Interviewer: The target is a CYTH domain-containing protein from an Erysipelotrichia bacterium.

Target sequence: MKQQLELEFKTLVSKEQFDKITELYHPLLFLKQHNYYYKSSTSHQSFRIRVKDEKKIFTLKKRNADQILEYEKDFAGFFYDDIEIQNILNKFNLFPPFHLQGELITYRAIVEDDRAELCFDINCYNNLIDYEIEYEMKKDHDGLSVFKAILSKVGIKYVPSYGSKHKRCVTTKK

Starting minibinder: MKLTLEQKKILATQFLVEYAEDDLEDYFNSFKIVFKSFDVTSKEEKKAIAKAAADYFGIEDYDELLELVLSY

Folding the sequences together gives this model.
């Protein structure tokens, strides 16, 4: 598995703003992703189990001195019974017991062309709901200007949302 | 992928929020990854990116961080 940095711009919006912009792209299909964030008692390193359409996906992102590595594996059953996942966890000294840090449900709709994915996210965690719009680049272009132009169609001002869904989920007080 | 300076500033800040711990060496190590990933080689670009991130975090030892970033 090999990590490349995602090139995406994102903003948190109000429910009213979210409803306005999603109406421009009607109809949208929102699909559920159920995220479970774990850590081991032996490390600060976390990993994610995502359930999407009953498929389970393990993801671990690790920073070393000069790059970010992402390990991703589809699996069945319990994640620690998968030998490849166990080998990844052992490589980074992540051993049982594992503790659930947080739980996040995202309902995502995607509008896509050859240059980018425009994602409309409804995030549910810690008895909170937030609304997020993401623009993920697939080809070289001035994606930030395009994203700002899209948002301006309904009067949304771009304000960078720097924190990940994971970070908000595990750091927000209940 | 070729990025504008504004895009590099935003993505760098986003990366530091996700991965940097709250100390100077860790901020510097995170900038090394960003500069490598976005092919940032000029001192002018490095300074602009570091300043944008420092402003967001309210880093009090900004001058020390800049010296480290520019010496890399």
């Amino acid at each position: 598995m090999k990590q490349q940095l995602e090139l995406e711009f994102k903003t948190l919006v109000s429910k009213e703003q979210f409803d306005k912009i999603t109406e421009l792209y009607h109809p949208l299909l929102f699909l559920k992703q159920h995220n479970y964030y774990y850590k081991s008692s032996t490390s600060h390193q976390s990993f994610r189990i995502r359930v999407k359409d009953e498929k389970k996906i393990f993801t671990l992102k690790k920073r070393n001195a000069d790059q970010i590595l992402e390990y991703e594996k589809d699996f069945a059953g319990f994640f620690y019974d998968d030998i490849e996942i166990q080998n990844i966890l052992n490589k980074f000294n992540l051993f049982p017991p594992f503790h659930l840090q947080g739980e996040l449900i995202t309902y995502r709709a995607i509008v896509e062309d050859d240059r980018a994915e425009l994602c409309f996210d409804i995030n549910c965690y810690n008895n909170l709901i937030d609304y997020e719009i993401e623009y993920e680049m697939k080809k070289d272009h001035d994606g930030l200007s395009v994203f700002k132009a899209i948002l301006s169609k309904v009067g949304i001002k771009y304000v960078p949302s720097y924190g990940s869904k994971h970070k908000r989920c595990v750091t927000t007080k209940k | 992928m070729k990025l504008t300076l504004e895009q590099k500033k935003i993505l760098a800040t986003q990366f530091l929020v996700e991965y940097a711990e709250d100390d100077l060496e860790d901020y510097f190590n995170s900038f090394k990854i960003v500069f490598k990933s976005f092919d940032v080689t000029s001192k002018e670009e490095k300074k602009a990116i570091a300043k944008a991130a420092a402003d967001y975090f309210g880093i009090e030892d900004y001058d020390e961080l800049l010296e480290l970033v520019l010496s890399y």

Designer: All structures and binding outcomes here are computed, and none has been measured.

Interviewer: Binder I10 packs against target F9, L144, Y158 and Y162, and binder E18 hydrogen-bonds to target S164. Does predicted binding survive I10T+E18R intact?

Designer: No, it weakens sharply, and no reliable complex emerges. Threonine may be too small and polar for that hydrophobic patch, though the charge reversal could also be responsible.

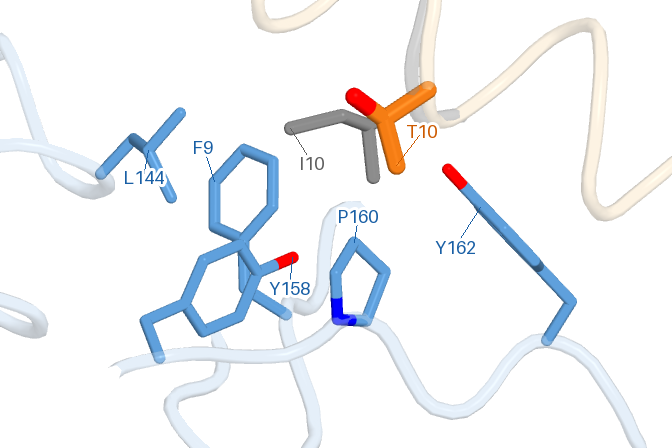
I10T overlaid on the earlier pose near target F9, L144, Y158 and Y162, with the old side chain gray, the new one orange and target residues blue. These views use one predicted model apiece and draw its polar contacts as dashes; some don't hold up in repeat predictions, and the text doesn't count them.

Interviewer: Binder Q7 touches target F9 and L144 and hydrogen-bonds to D142, while binder V17 rests on target Y162. After Q7E+V17N, how well does it bind?

Designer: Better, the prediction says, so this becomes the baseline. E7 keeps the packing and hydrogen-bonds to the backbone of target G143 and L144, despite the like charge of D142 nearby. N17 still rests on target Y162 and hydrogen-bonds to its backbone, while its own backbone bonds to target K167. The added bonds plausibly help, but neither mutation can be credited alone.

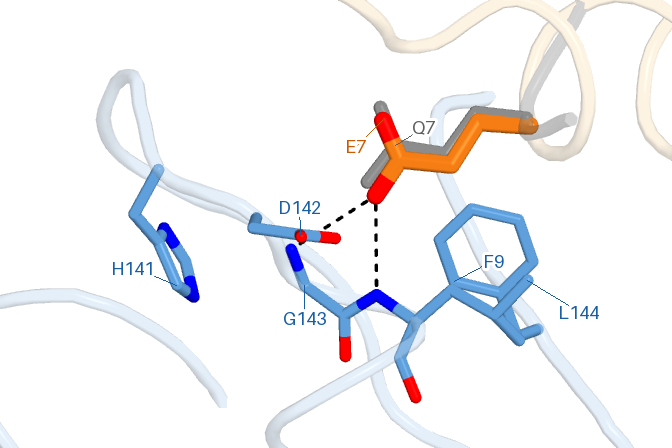
Q7E beside target F9, D142, G143 and L144.

Interviewer: Binder E7 makes those backbone bonds, and F15 lies against target L5 and I68. Does E7A+F15W bring stronger predicted binding than the baseline?

Designer: No, it about matches the baseline, which stays. A7 loses the hydrogen bonds but still touches target F9 and L144, and W15 keeps the phenylalanine's partners. Binder L3 and I10 gain contacts with target M137 and P160 respectively, while binder M1 loses target L7 and Y19 loses target R63. Gains and losses may cancel.

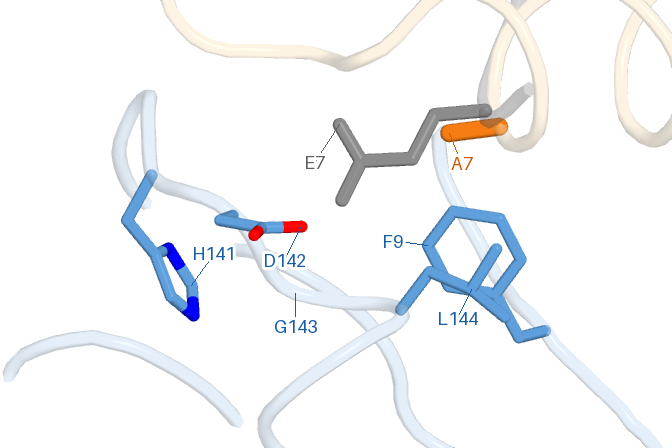
E7A beside target F9, G143 and L144.

Interviewer: Binder K2's backbone bonds to target D140, L3 grazes target L7 and M137, and F38 packs against target L5 and L7. Does K2D+L3Q+F38W improve binding?

Designer: No, predicted binding is much worse, with no dependable pose. Tryptophan might crowd the two leucines, or aspartate might repel target D140.

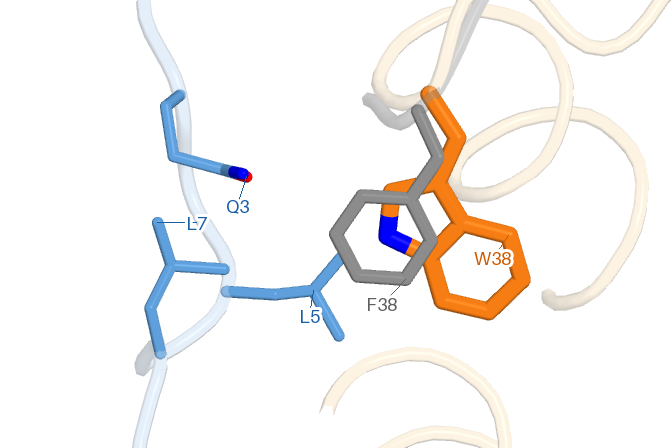
F38W overlaid on the baseline pose near target Q3, L5 and L7.

Interviewer: Binder M1 touches target L7, K139 and D140, E7 bonds to the target backbone, and S37 touches target L5. Following M1K+E7Y+S37G, how does it compare with the baseline?

Designer: It is predicted to bind far worse, and its placement is uncertain. Tyrosine may be too bulky at position 7, and glycine could loosen the binder's second helix.

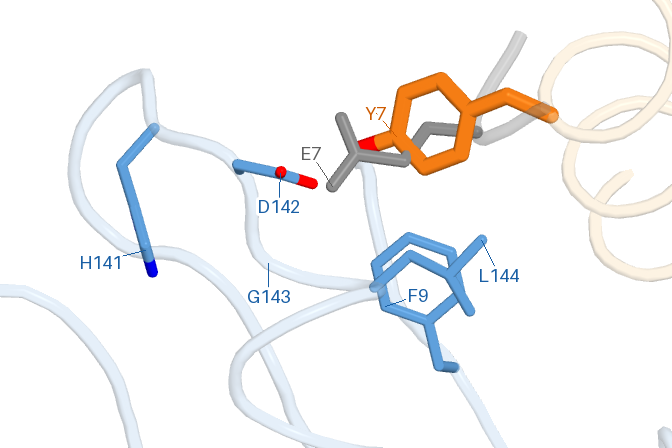
E7Y beside target F9, D142 and L144.

Interviewer: Binder L11 sits against target L7 and F9, and S37 against target L5. Is L11F+S37D likely to strengthen binding?

Designer: No, it probably weakens it greatly, and no convincing complex forms. The ring may not fit the leucine's space, and aspartate would put a charge beside a hydrophobic side chain.

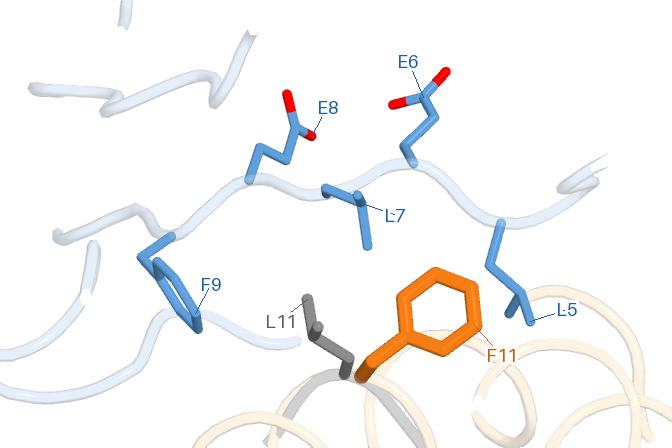
L11F overlaid on the baseline pose near target L5, L7 and F9.

Interviewer: Binder F15 contacts target L5 and I68, and K36 contacts the target's M1. Does predicted binding survive F15Y+K36T?

Designer: No, it falls steeply, leaving no trustworthy pose. Tryptophan was tolerated at 15, so size alone is an unlikely cause. The hydroxyl may be poorly accommodated, or threonine may unsettle the second helix.

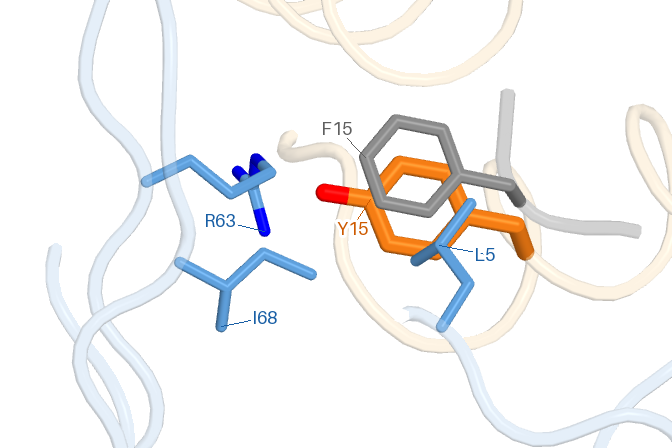
F15Y among target L5, R63 and I68.

Interviewer: Binder L11 packs against target L7 and F9, and Y56 against target Y162. After L11I+Y56Q, how well does it bind?

Designer: Probably far less well. Both new residues keep those partners, but binder I10 loses target Y162 and binder Y19 loses target R63. A branch close to the backbone at 11, or the missing ring at 56, may shift the first helix.

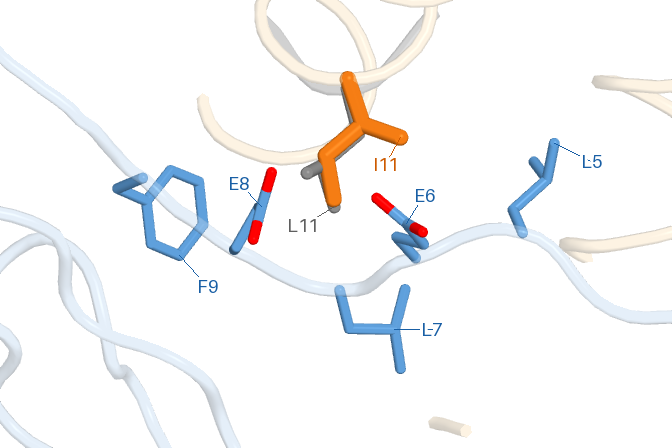
L11I beside target L7 and F9.

Interviewer: Binder E6 touches target L144 and forms a salt bridge with K148, and binder E7 bonds to the nearby target backbone. Does E6F+E7T bring stronger binding?

Designer: No, computed binding drops sharply, without a credible pose. Alanine was tolerated at 7 without those bonds, so the lost salt bridge or threonine's branched shape seems more suspect.

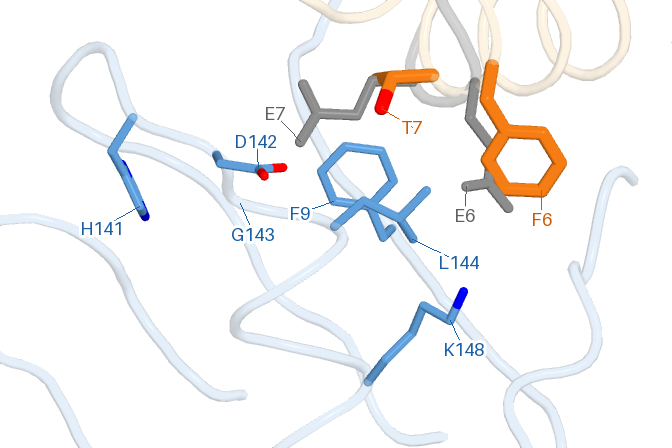
E6F+E7T near target F9, L144 and K148.

Interviewer: Binder L3 brushes target L7 and M137, E6 pairs with target K148, and S30 only just reaches target R63. Does L3F+E6D+S30Q improve binding?

Designer: No, the prediction is much worse, with no settled arrangement. Aspartate keeps the charge but may be too short to reach target K148, though the two larger residues could also interfere.

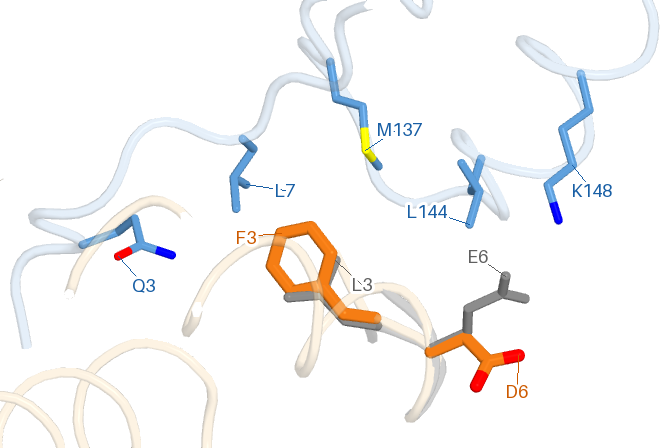
L3F+E6D overlaid on the baseline pose near target L7, M137, L144 and K148.

Interviewer: Binder K2 bonds to target D140, E7 lies against target F9 and L144, and I33 against target R63, D66 and Q67. Following K2H+E7I+I33T, how does it compare?

Designer: Predicted binding is far below the baseline, and the pose is unreliable. Isoleucine, branched like threonine, may fit poorly at 7, while T33 offers less packing surface.

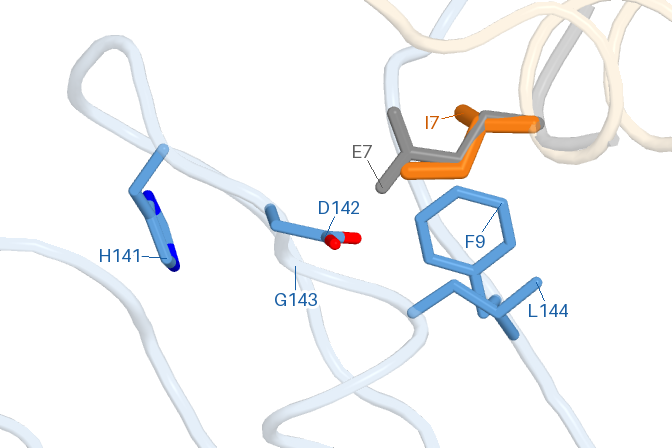
E7I overlaid on the baseline pose near target F9, D142 and L144.

Interviewer: Binder E7 bonds to the backbone of target G143 and L144, and N17 to that of target Y162. Is E7Y+N17D likely to strengthen binding?

Designer: No, a large loss is likely, with no clear docking position. Tyrosine may again crowd position 7, and aspartate lacks the amide that lets asparagine donate a hydrogen bond.

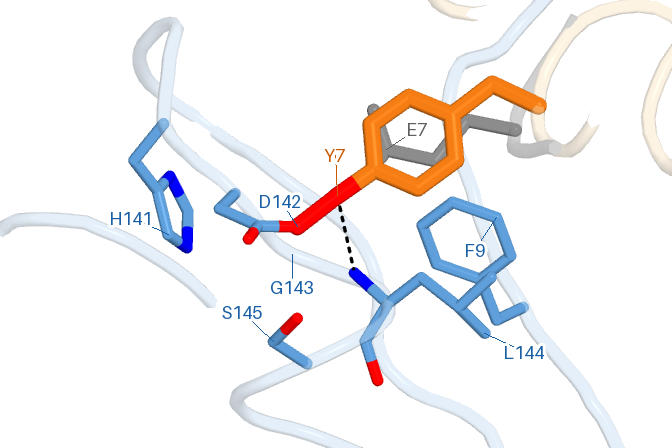
E7Y near target F9, D142, L144 and S145.

Interviewer: Binder E18 bonds to target S164, Y19 packs against target R63 and I68, and D26 forms a salt bridge with that arginine. Does predicted binding survive E18R+Y19E+D26E?

Designer: No, it weakens severely, and no reliable complex appears. Y19E removes an aromatic surface, and R18 might be repelled by target K167. Both trials containing E18R fare badly, but neither isolates it.

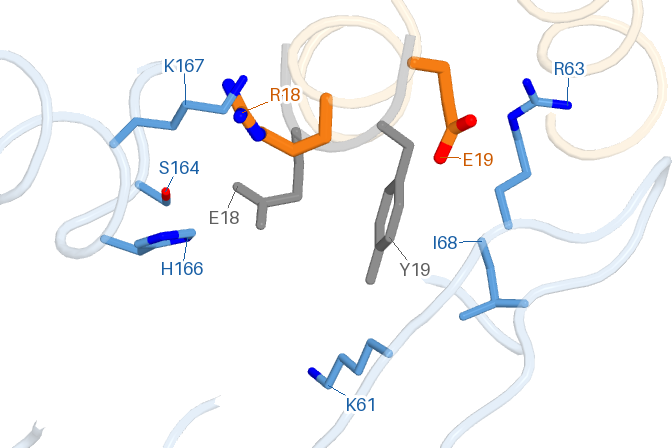
E18R+Y19E overlaid on the baseline pose near target R63, I68, S164 and K167.

Interviewer: Binder Q14 bonds to the backbone of target E8 and touches K10. Binder K36 and S37 touch target M1 and L5 respectively. After Q14F+K36Y+S37N, how well does it bind?

Designer: Probably much less well, with no dependable placement. Phenylalanine cannot hydrogen-bond to the target's strand, which may matter, although the other mutations cloud the cause.

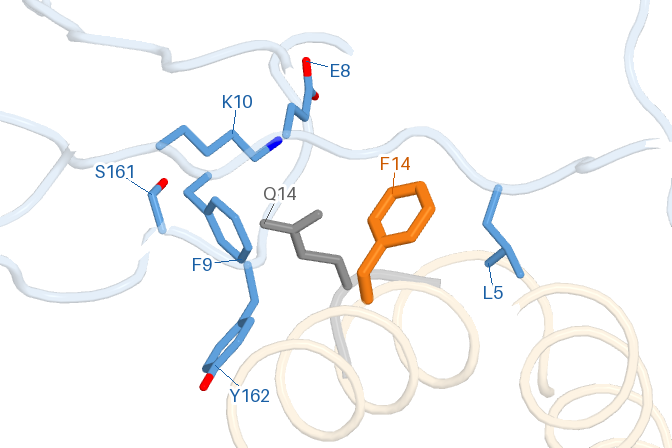
Q14F overlaid on the baseline pose near target E8, F9 and K10.

Interviewer: Binder I10 occupies the patch around target F9, Q14 bonds to target E8, and F38 covers target L5 and L7. Does I10L+Q14W+F38H bring stronger binding?

Designer: No, modelled binding is far weaker and the pose doubtful. Position 14 again loses its amide, leucine changes the shape at 10, and histidine is more polar than phenylalanine. Any of these could contribute.

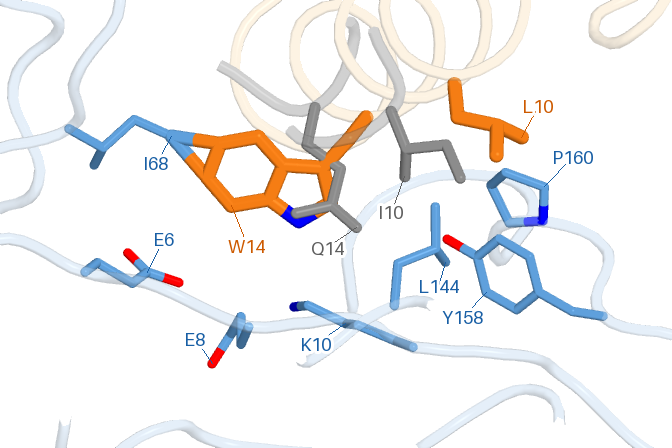
I10L+Q14W near target E8, K10, L144 and Y158.

Interviewer: Binder L3 skims target L7 and M137, E7 bonds to the target backbone, and T13 touches target Y162. Does L3F+E7Q+T13V improve binding?

Designer: No, it makes predicted binding much worse. F3 packs against target L7, V13 still touches target Y162, and Q7 trades the backbone bonds for its original bond to target D142. That trade may cost something, but the contacts don't explain so large a drop.

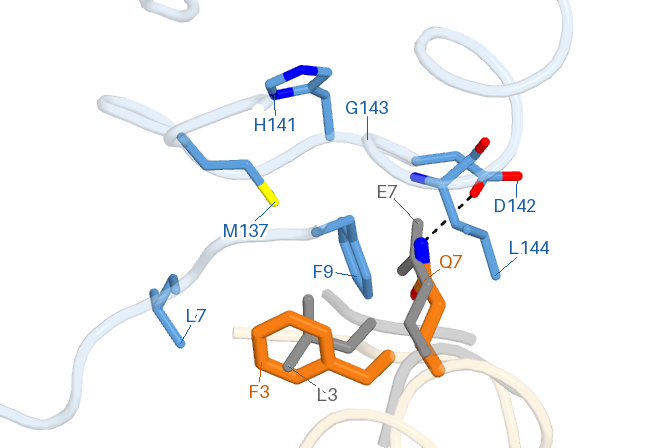
L3F+E7Q near target L7, M137, D142 and L144.

Interviewer: Binder E6 pairs with target K148, L11 contacts target L7 and F9, and F15 contacts target L5 and I68. Following E6D+L11A+F15R, how does it compare?

Designer: It is expected to bind far worse than the baseline, with no convincing pose. Two hydrophobic side chains give way to a tiny one and a charged one, probably stripping much of the first helix's packing.

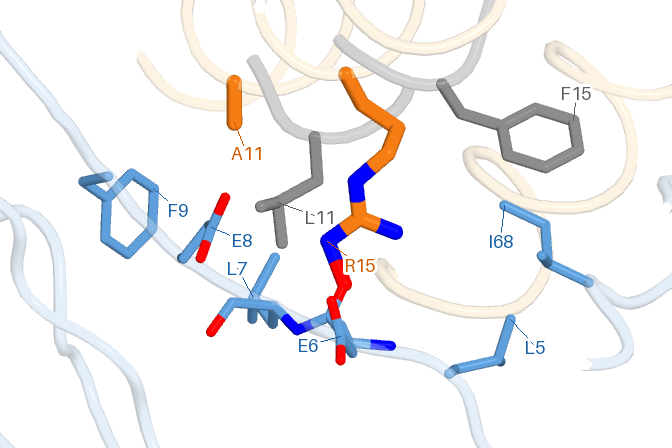
L11A+F15R near target L5, L7, F9 and I68.

Interviewer: Binder D26 forms a salt bridge with target R63, N29 lightly touches target R63 and A65, and F57 has no consistent target contact. Is D26S+N29D+F57L likely to strengthen binding?

Designer: Yes, likely, and it becomes the baseline. S26 hydrogen-bonds to target R63, D29 packs against target A65, and L57 still makes no regular contact. Binder S30 and the backbone of Y19 also gain hydrogen bonds to target R63. This network may outweigh the lost salt bridge, though no mutation is isolated.

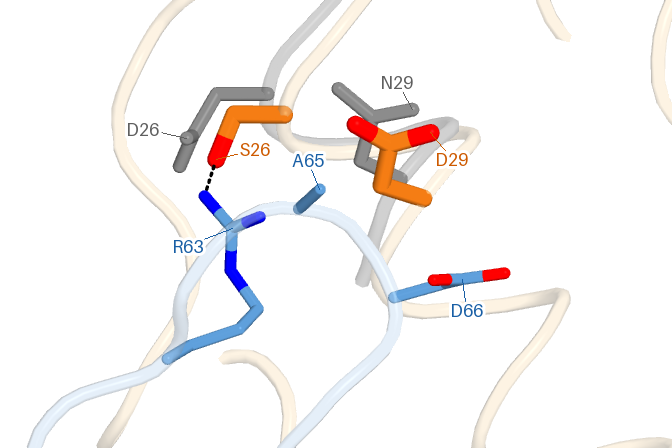
D26S+N29D beside target R63, A65 and D66.

Interviewer: Which design is best overall?

Designer: That one, carrying Q7E+V17N+D26S+N29D+F57L. It has a confidently modelled interface and is predicted to bind far better than the start.

Final sequence: MKLTLEEKKILATQFLNEYAEDDLESYFDSFKIVFKSFDVTSKEEKKAIAKAAADYLGIEDYDELLELVLSY

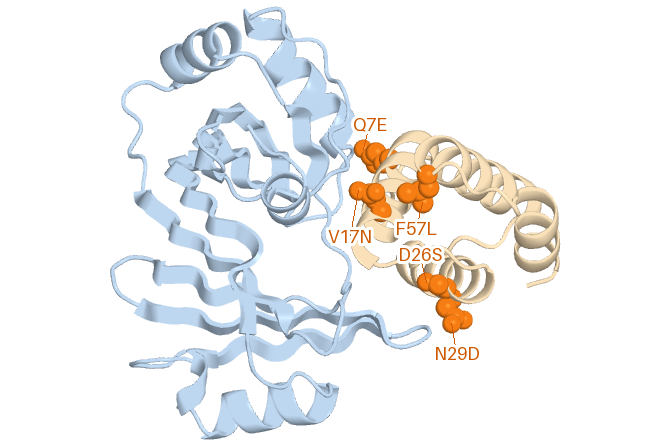
The final complex, with the target pale blue, the binder pale orange and side chains that differ from the start as orange spheres.

Interviewer: What does this target want from a binder?

Designer: The predictions favor a closely fitted hydrophobic face: binder I10 and L11 against target L7, F9, L144, Y158 and Y162, and F15 and F38 around target L5. Binder Y19 and I33 pack against target R63 and I68, while T13 and Y56 meet target Y162.

Around that face, they favor glutamate at 6 for target K148 and at 18 for target S164. Binder E7, Q14 and N17 bond to the target backbone, and serines at 26 and 30 bond to target R63. Alanine at 7 together with tryptophan at 15 appears tolerated.

They disfavor bulky or beta-branched residues at 7, aromatics at 14, a shortened or missing acid at 6, arginine at 18, and reshaping 10, 11 or 38. Every trial combines mutations, so each of these preferences remains an inference.